# Side-chain swaps in an antibody Fv against endoribonuclease L-PSP

A lysine on a target loop stood out at this site, held between the heavy (VH) and light (VL) chains of the starting antibody Fv. The target was endoribonuclease L-PSP from Cyanophyceae, and the site also took in a helix face and a loop near the N-terminus. All structures and binding effects here were predicted, and none was measured.

Target: MPKRVVYAPDVAIPVKAYSQAIDTGSLVFCSGQLAYDAKNDAVFSESAAEQTDYLMQNIQVILDAAGLQLRDVVKTTIFLTDMNDFVSVNEVYARYFDLDPPARSTIGVNALAKGAKVEIEVIASRT

Starting Fv: VH: EVQLVQSGAEVKKPGESLKISCKGSGNPRTLYYIGWVRQMPGKGLEWMGDIFLYNSKTYYSEKFKVQVTISADKSISTAYLQWSSLKASDTAMYYCARESRRKLLGYDYWGQGTLVTVSS VL: DIVMTQTPLSLSVTPGQPASISCRSSQSLLNSGGNNLLHWYLQKPGQSPQLLIYEASNRFEGVPDRFSGSGSGTDFTLKISRVEAEDVGVYYCMQSLQNPYTFGQGTKVEIK

Numbering is sequential along each chain, not by an antibody scheme. Binder residues are marked VH or VL. Initially, that lysine, target K39, formed a salt bridge with VH E99 and a hydrogen bond with VL Y101. Each mutant was built on the running best.

## 1. VL S96→Y

VL S96→Y scored far below the starting design, which remained the running best. The CDR-L3 serine had made no lasting contact with the target. The mutant could not be placed reliably, so no contacts were available to explain the drop.

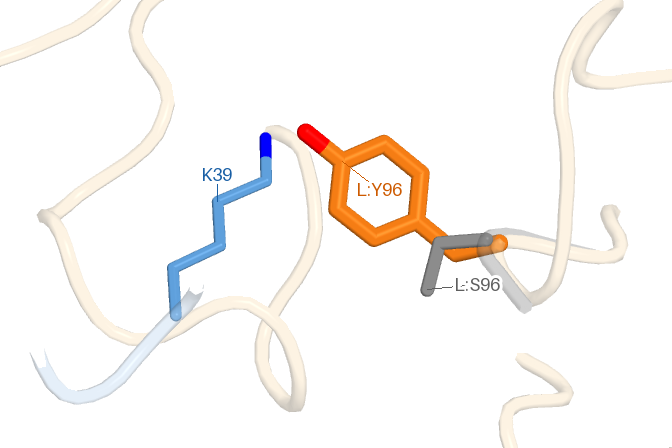
VL S96→Y near target K39, laid onto the earlier pose, with the old side chain gray, the new one orange and target residues blue. In every panel, a dashed line is a polar contact in that particular model; the text follows the consensus of the predictions, so the two can differ.

## 2. VH R102→Q/K103→R

VH R102→Q/K103→R scored above the start and became the running best. In CDR-H3, VH R102 had hydrogen-bonded to the backbone of target P9, while VH K103 lay against target K39. Now VH R103 took over the P9 bond and rested on target I13. VH Q102 settled against target V11 and Y54, hydrogen-bonding to N58 and the D10 backbone. An amide, both donor and acceptor, plausibly suited that polar niche, and parting two lysines may have helped, but neither swap was tested alone.

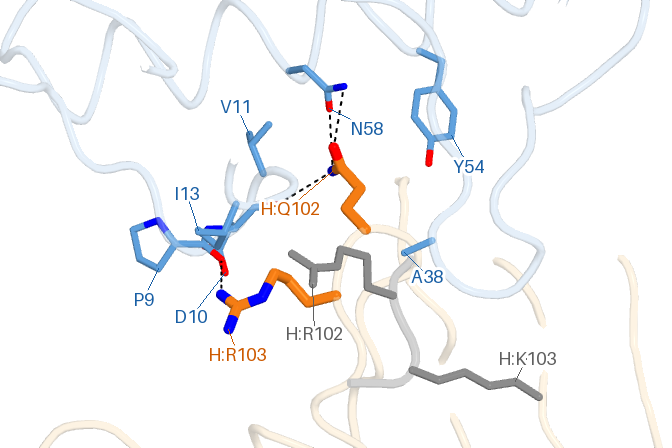
VH R102→Q/K103→R among target P9, D10, I13, Y54 and N58, with the old binder laid onto the new pose.

## 3. VH L104→F / VL E61→V

VH L104→F / VL E61→V scored level with the running best and was not kept. The leucine had touched target A38 and K39, whereas phenylalanine held only K39. VL E61 had grazed target Y7, and valine found no regular partner. New hydrogen bonds from VH S100 to target D10 and K39 may have offset those lost by VH R101 and VL Y101.

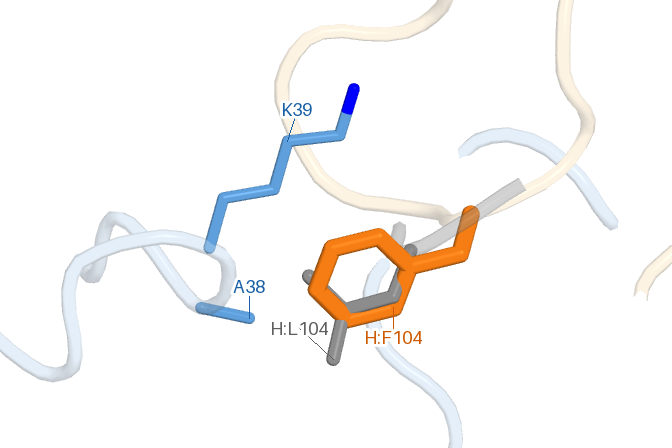
VH L104→F beside target A38 and K39.

## 4. VH R29→W/S100→N

With VH R29→W/S100→N, the mutant scored about even with the running best, which stayed. Tryptophan gave up the arginine's salt bridge to target D10 and its contact with V61, and VH R98 and E99 lost their salt bridges too. However, VH N100 bonded to the D10 backbone, where serine had only brushed that residue, and VH Y32 also engaged D10, perhaps in compensation.

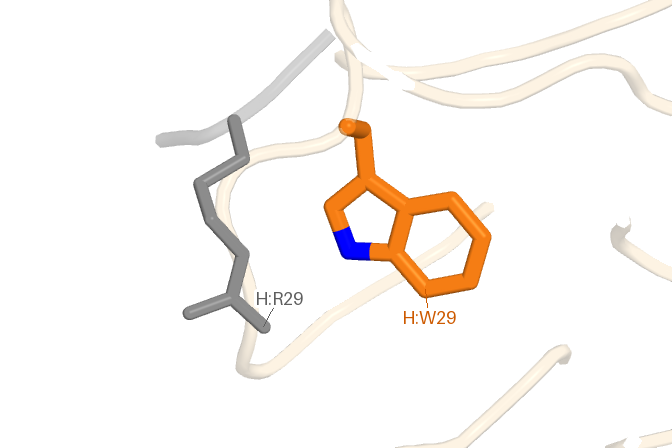
VH R29→W, with the old binder laid onto the new pose and no target residue near enough to draw.

## 5. VH R103→M / VL S96→W

The pair VH R103→M / VL S96→W scored below the running best. Methionine stayed against target I13 but lacked the arginine's hydrogen bond to the P9 backbone. VL W96 gained packing and a backbone hydrogen bond with target K39, which serine had scarcely reached. Meanwhile, K39 lost its salt bridge to VH E99 and lay near the positive VH R101. Either swap could have carried the cost.

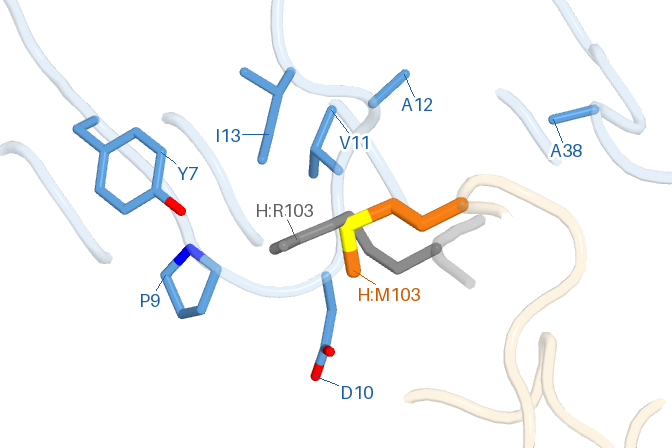
VH R103→M beside target Y7, P9 to I13, and A38.

## 6. VH T30→N/R101→Y

VH T30→N/R101→Y scored far below the running best. The threonine's hydrogen bonds to target Q57 vanished, and asparagine supplied nothing steady instead. VH R101 had lain against target F44, formed a salt bridge with D37 and bonded backbone to backbone with A38. Tyrosine turned to target D10, Y54 and N58. Loosening the hold on both the helix and the D37 loop probably outweighed those new contacts.

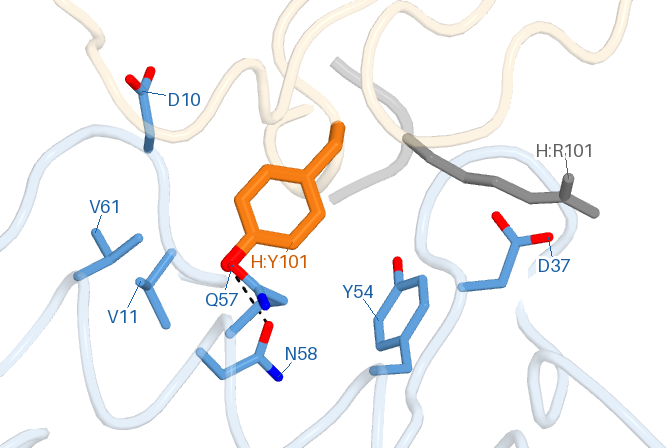
VH R101→Y among target D10, D37, Y54 and N58.

## 7. VH Y54→I/R103→V

Swapping in VH Y54→I/R103→V gave a mutant that scored below the running best. The CDR-H2 tyrosine had covered target F44, E50 and D53 and hydrogen-bonded to D53. Isoleucine reached target Y54 but lost E50 and that bond. Valine at VH 103 only skimmed the target, without the arginine's hold on P9 and I13. These branched side chains may both have been too short.

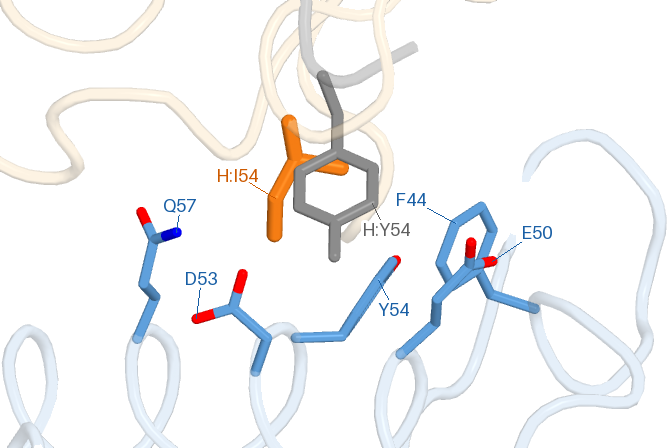
VH Y54→I beside target F44, E50, D53, Y54 and Q57.

## 8. VH Y54→N / VL E61→D

VH Y54→N / VL E61→D scored below the running best. Asparagine traded the ring's contacts with target F44, E50 and D53 for a hydrogen bond to Q57, while VH T30 lost its own bonds to Q57. VL D61 dropped only a faint contact with target Y7, making the VH swap the likelier, though unproven, cause.

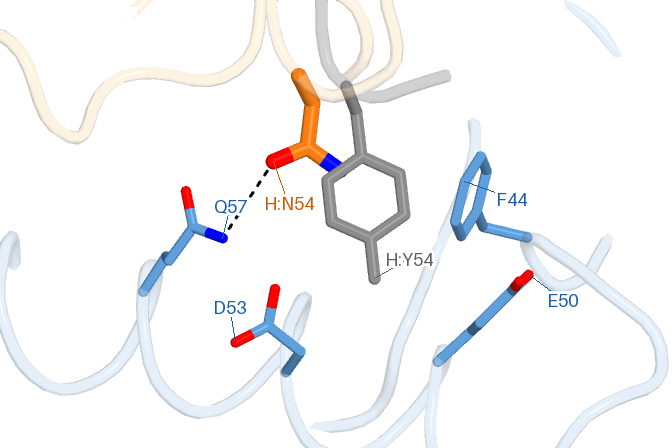
VH Y54→N beside target F44, E50, D53 and Q57.

## 9. VH R103→Y

The single swap VH R103→Y scored far below the running best. Where arginine had engaged target P9 and I13, tyrosine lay along the whole stretch from P9 to I13 and hydrogen-bonded to the backbones of A8, P9 and V11. These richer contacts did not explain the result. Losing a positive charge near the acidic target D10 was one possible cost.

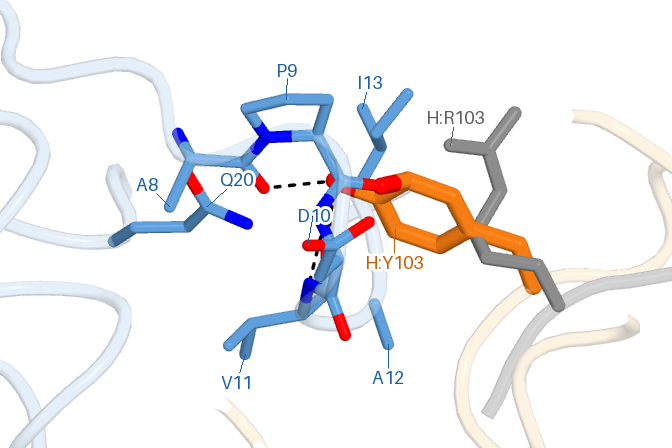
VH R103→Y beside target A8 to I13 and Q20.

## 10. VH L104→F

On its own, VH L104→F scored on a par with the running best and was set aside. As in mutant 3, the ring kept the leucine's contact with target K39 and lost A38. Elsewhere, VH P28 came against target D10. Either hydrophobic side chain seemed adequate beside the lysine.

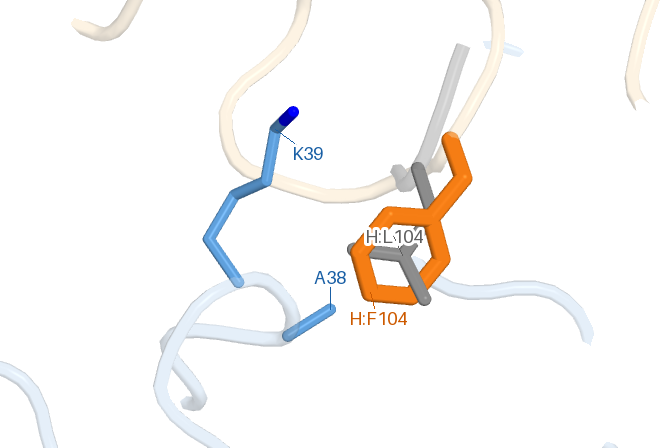
VH L104→F next to target A38 and K39.

## 11. VH P28→M/R98→S

VH P28→M/R98→S scored below the running best. Proline had only grazed target Q57, but arginine had formed a salt bridge with target D10, and neither replacement held the target. New D10 contacts from VH Y32 and Q102 apparently fell short. Mutant 4 had lost the same bridge without falling, so the proline's stiffening of CDR-H1 may also have mattered.

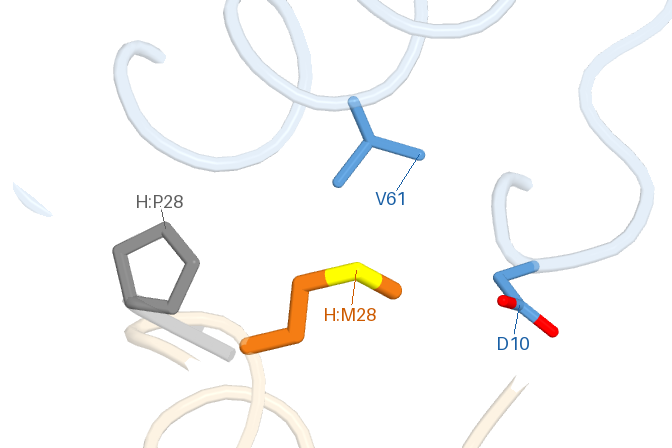
VH P28→M near target D10 and V61, with the old binder laid onto the new pose.

## 12. VH R101→I/Q102→S

The mutant carrying VH R101→I/Q102→S scored far below the running best. Isoleucine met target Y54 in place of D37, A38 and F44. Serine retained the glutamine's contacts with target V11 and the D10 backbone but no longer reached target Y54 or N58. The pose shifted, and VH R103 left target P9 and I13 for the like-charged K39. As in mutant 6, a large drop accompanied the removal of VH R101, though neither mutant isolated it.

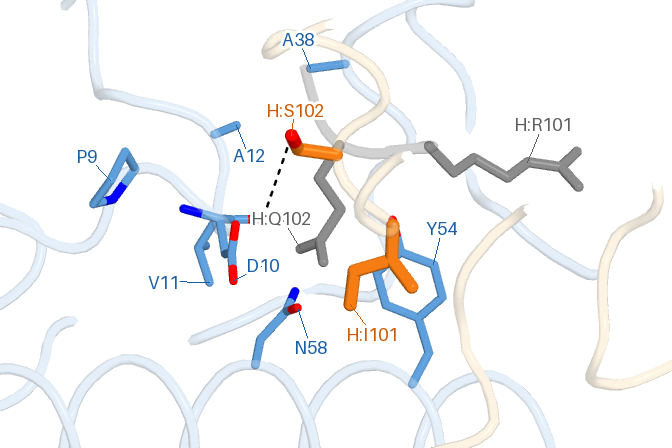
VH R101→I/Q102→S among target D10, V11, A38, Y54 and N58.

## 13. VH R103→M

Taken alone, VH R103→M scored below the running best. Methionine spread over target V11, A12 and I13 but lost the bond to the P9 backbone. Nonpolar contact apparently could not replace the arginine's charged, hydrogen-bonding tip, so this swap might have sufficed for the drop in mutant 5.

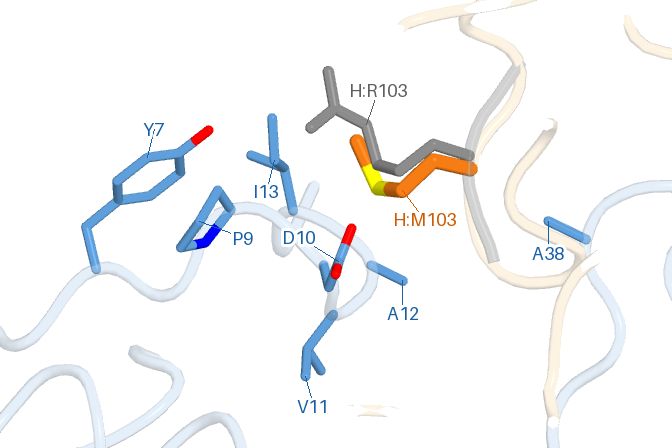
VH R103→M near target P9, V11, A12 and I13.

## 14. VH L31→N/Y54→F

VH L31→N/Y54→F scored above the running best, and both swaps were carried forward. Asparagine preserved the leucine's packing against target Y54 and Q57 while adding hydrogen bonds with Q57, N58 and the target Y54 backbone. VH F54 lost the tyrosine's bond to target D53, yet still covered F44, E50 and D53 and now met target Y54, as did VH F52. Hydrogen bonds also appeared from VH Q102 to target Y36 and from VL S96 to target K39. The gain could have come from polar matching, aromatic packing or both.

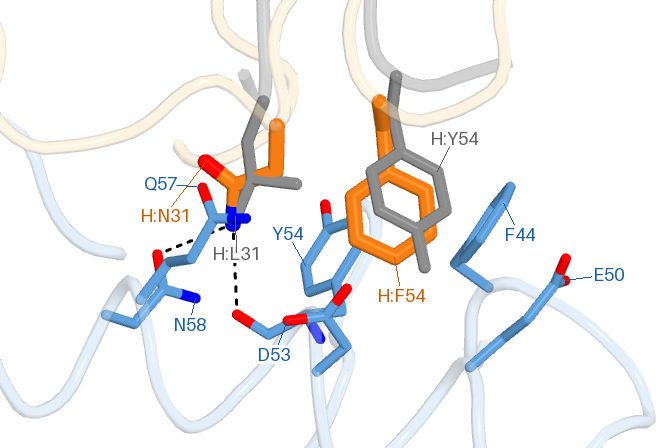
VH L31→N/Y54→F against target F44, E50, D53, Y54, Q57 and N58.

## 15. VH R29→K/N31→Q

VH R29→K/N31→Q scored below the new running best. Lysine kept only target V61, losing the arginine's salt bridge and hydrogen bond with D10 and its contact with Q57. Glutamine reproduced most of the asparagine's contacts, apart from the backbone hydrogen bond to target Q57, and VH F52 parted from target Y54. With charge and polarity conserved, side-chain geometry probably made the difference.

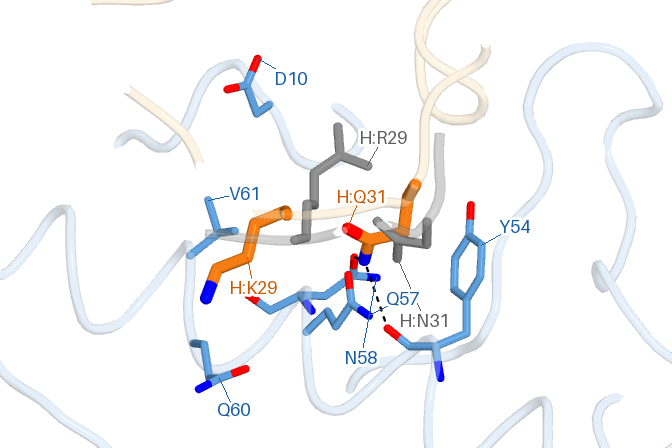
VH R29→K/N31→Q among target D10, Y54, Q57, N58 and V61.

## 16. VL S96→Y

VL S96→Y scored above the running best and was kept. Tyrosine retained the serine's backbone hydrogen bond to target K39 and added packing against that lysine, while VH L104 let go of target A38. The same swap had scored far below the start in mutant 1, so its effect depended on the intervening VH swaps. These may have positioned K39 where a ring could lie along it.

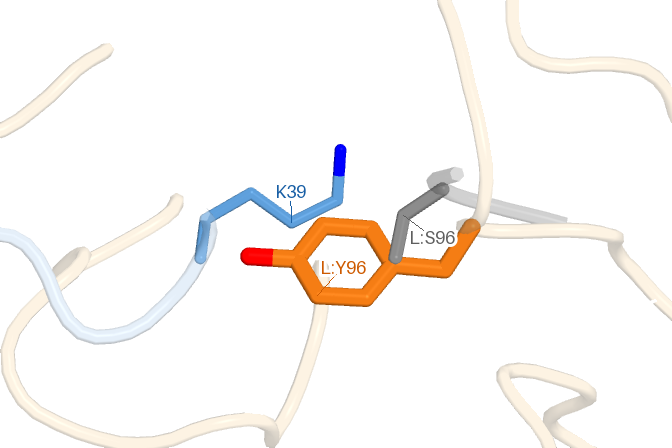
VL S96→Y beside target K39.

## The final design

Mutant 16 was the overall best, combining VH L31→N/Y54→F/R102→Q/K103→R with VL S96→Y. It scored far above the start, and its interface was predicted with confidence.

Final Fv: VH: EVQLVQSGAEVKKPGESLKISCKGSGNPRTNYYIGWVRQMPGKGLEWMGDIFLFNSKTYYSEKFKVQVTISADKSISTAYLQWSSLKASDTAMYYCARESRQRLLGYDYWGQGTLVTVSS VL: DIVMTQTPLSLSVTPGQPASISCRSSQSLLNSGGNNLLHWYLQKPGQSPQLLIYEASNRFEGVPDRFSGSGSGTDFTLKISRVEAEDVGVYYCMQYLQNPYTFGQGTKVEIK

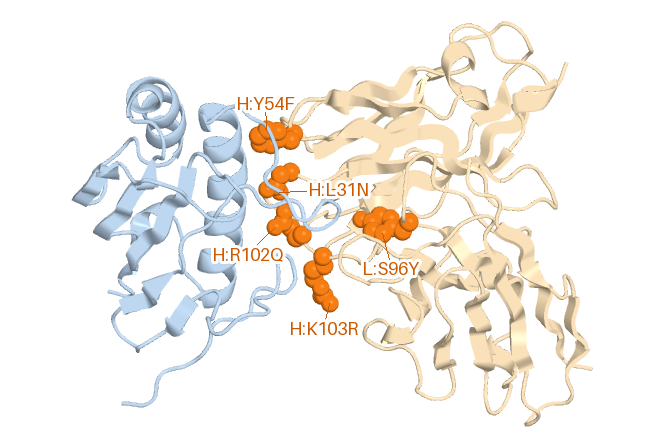
The final complex, with the target pale blue, the binder pale orange and side chains that differ from the start as orange spheres.

## What this target wanted

Along the target helix, the predictions favored compact hydrogen-bonding residues: VH T30 and N31 at target Q57, and VH N31 and Q102 at target Y54 and N58. Beside them, the patch around target F44 suited rings at VH 52 and 54, with no hydroxyl needed at VH 54.

On the target loops, they favored arginines: VH R29 and R98 at target D10, VH R101 at D37, and VH R103 at I13. Target K39 was flanked by leucine or phenylalanine at VH 104 and, once the VH swaps were in place, tyrosine at VL 96.

The predictions argued most directly against replacing VH R103 with a neutral residue, even one making more contacts. Paired swaps also cautioned against removing VH R101, dropping the ring at VH 54, or treating similar side chains as interchangeable in CDR-H1.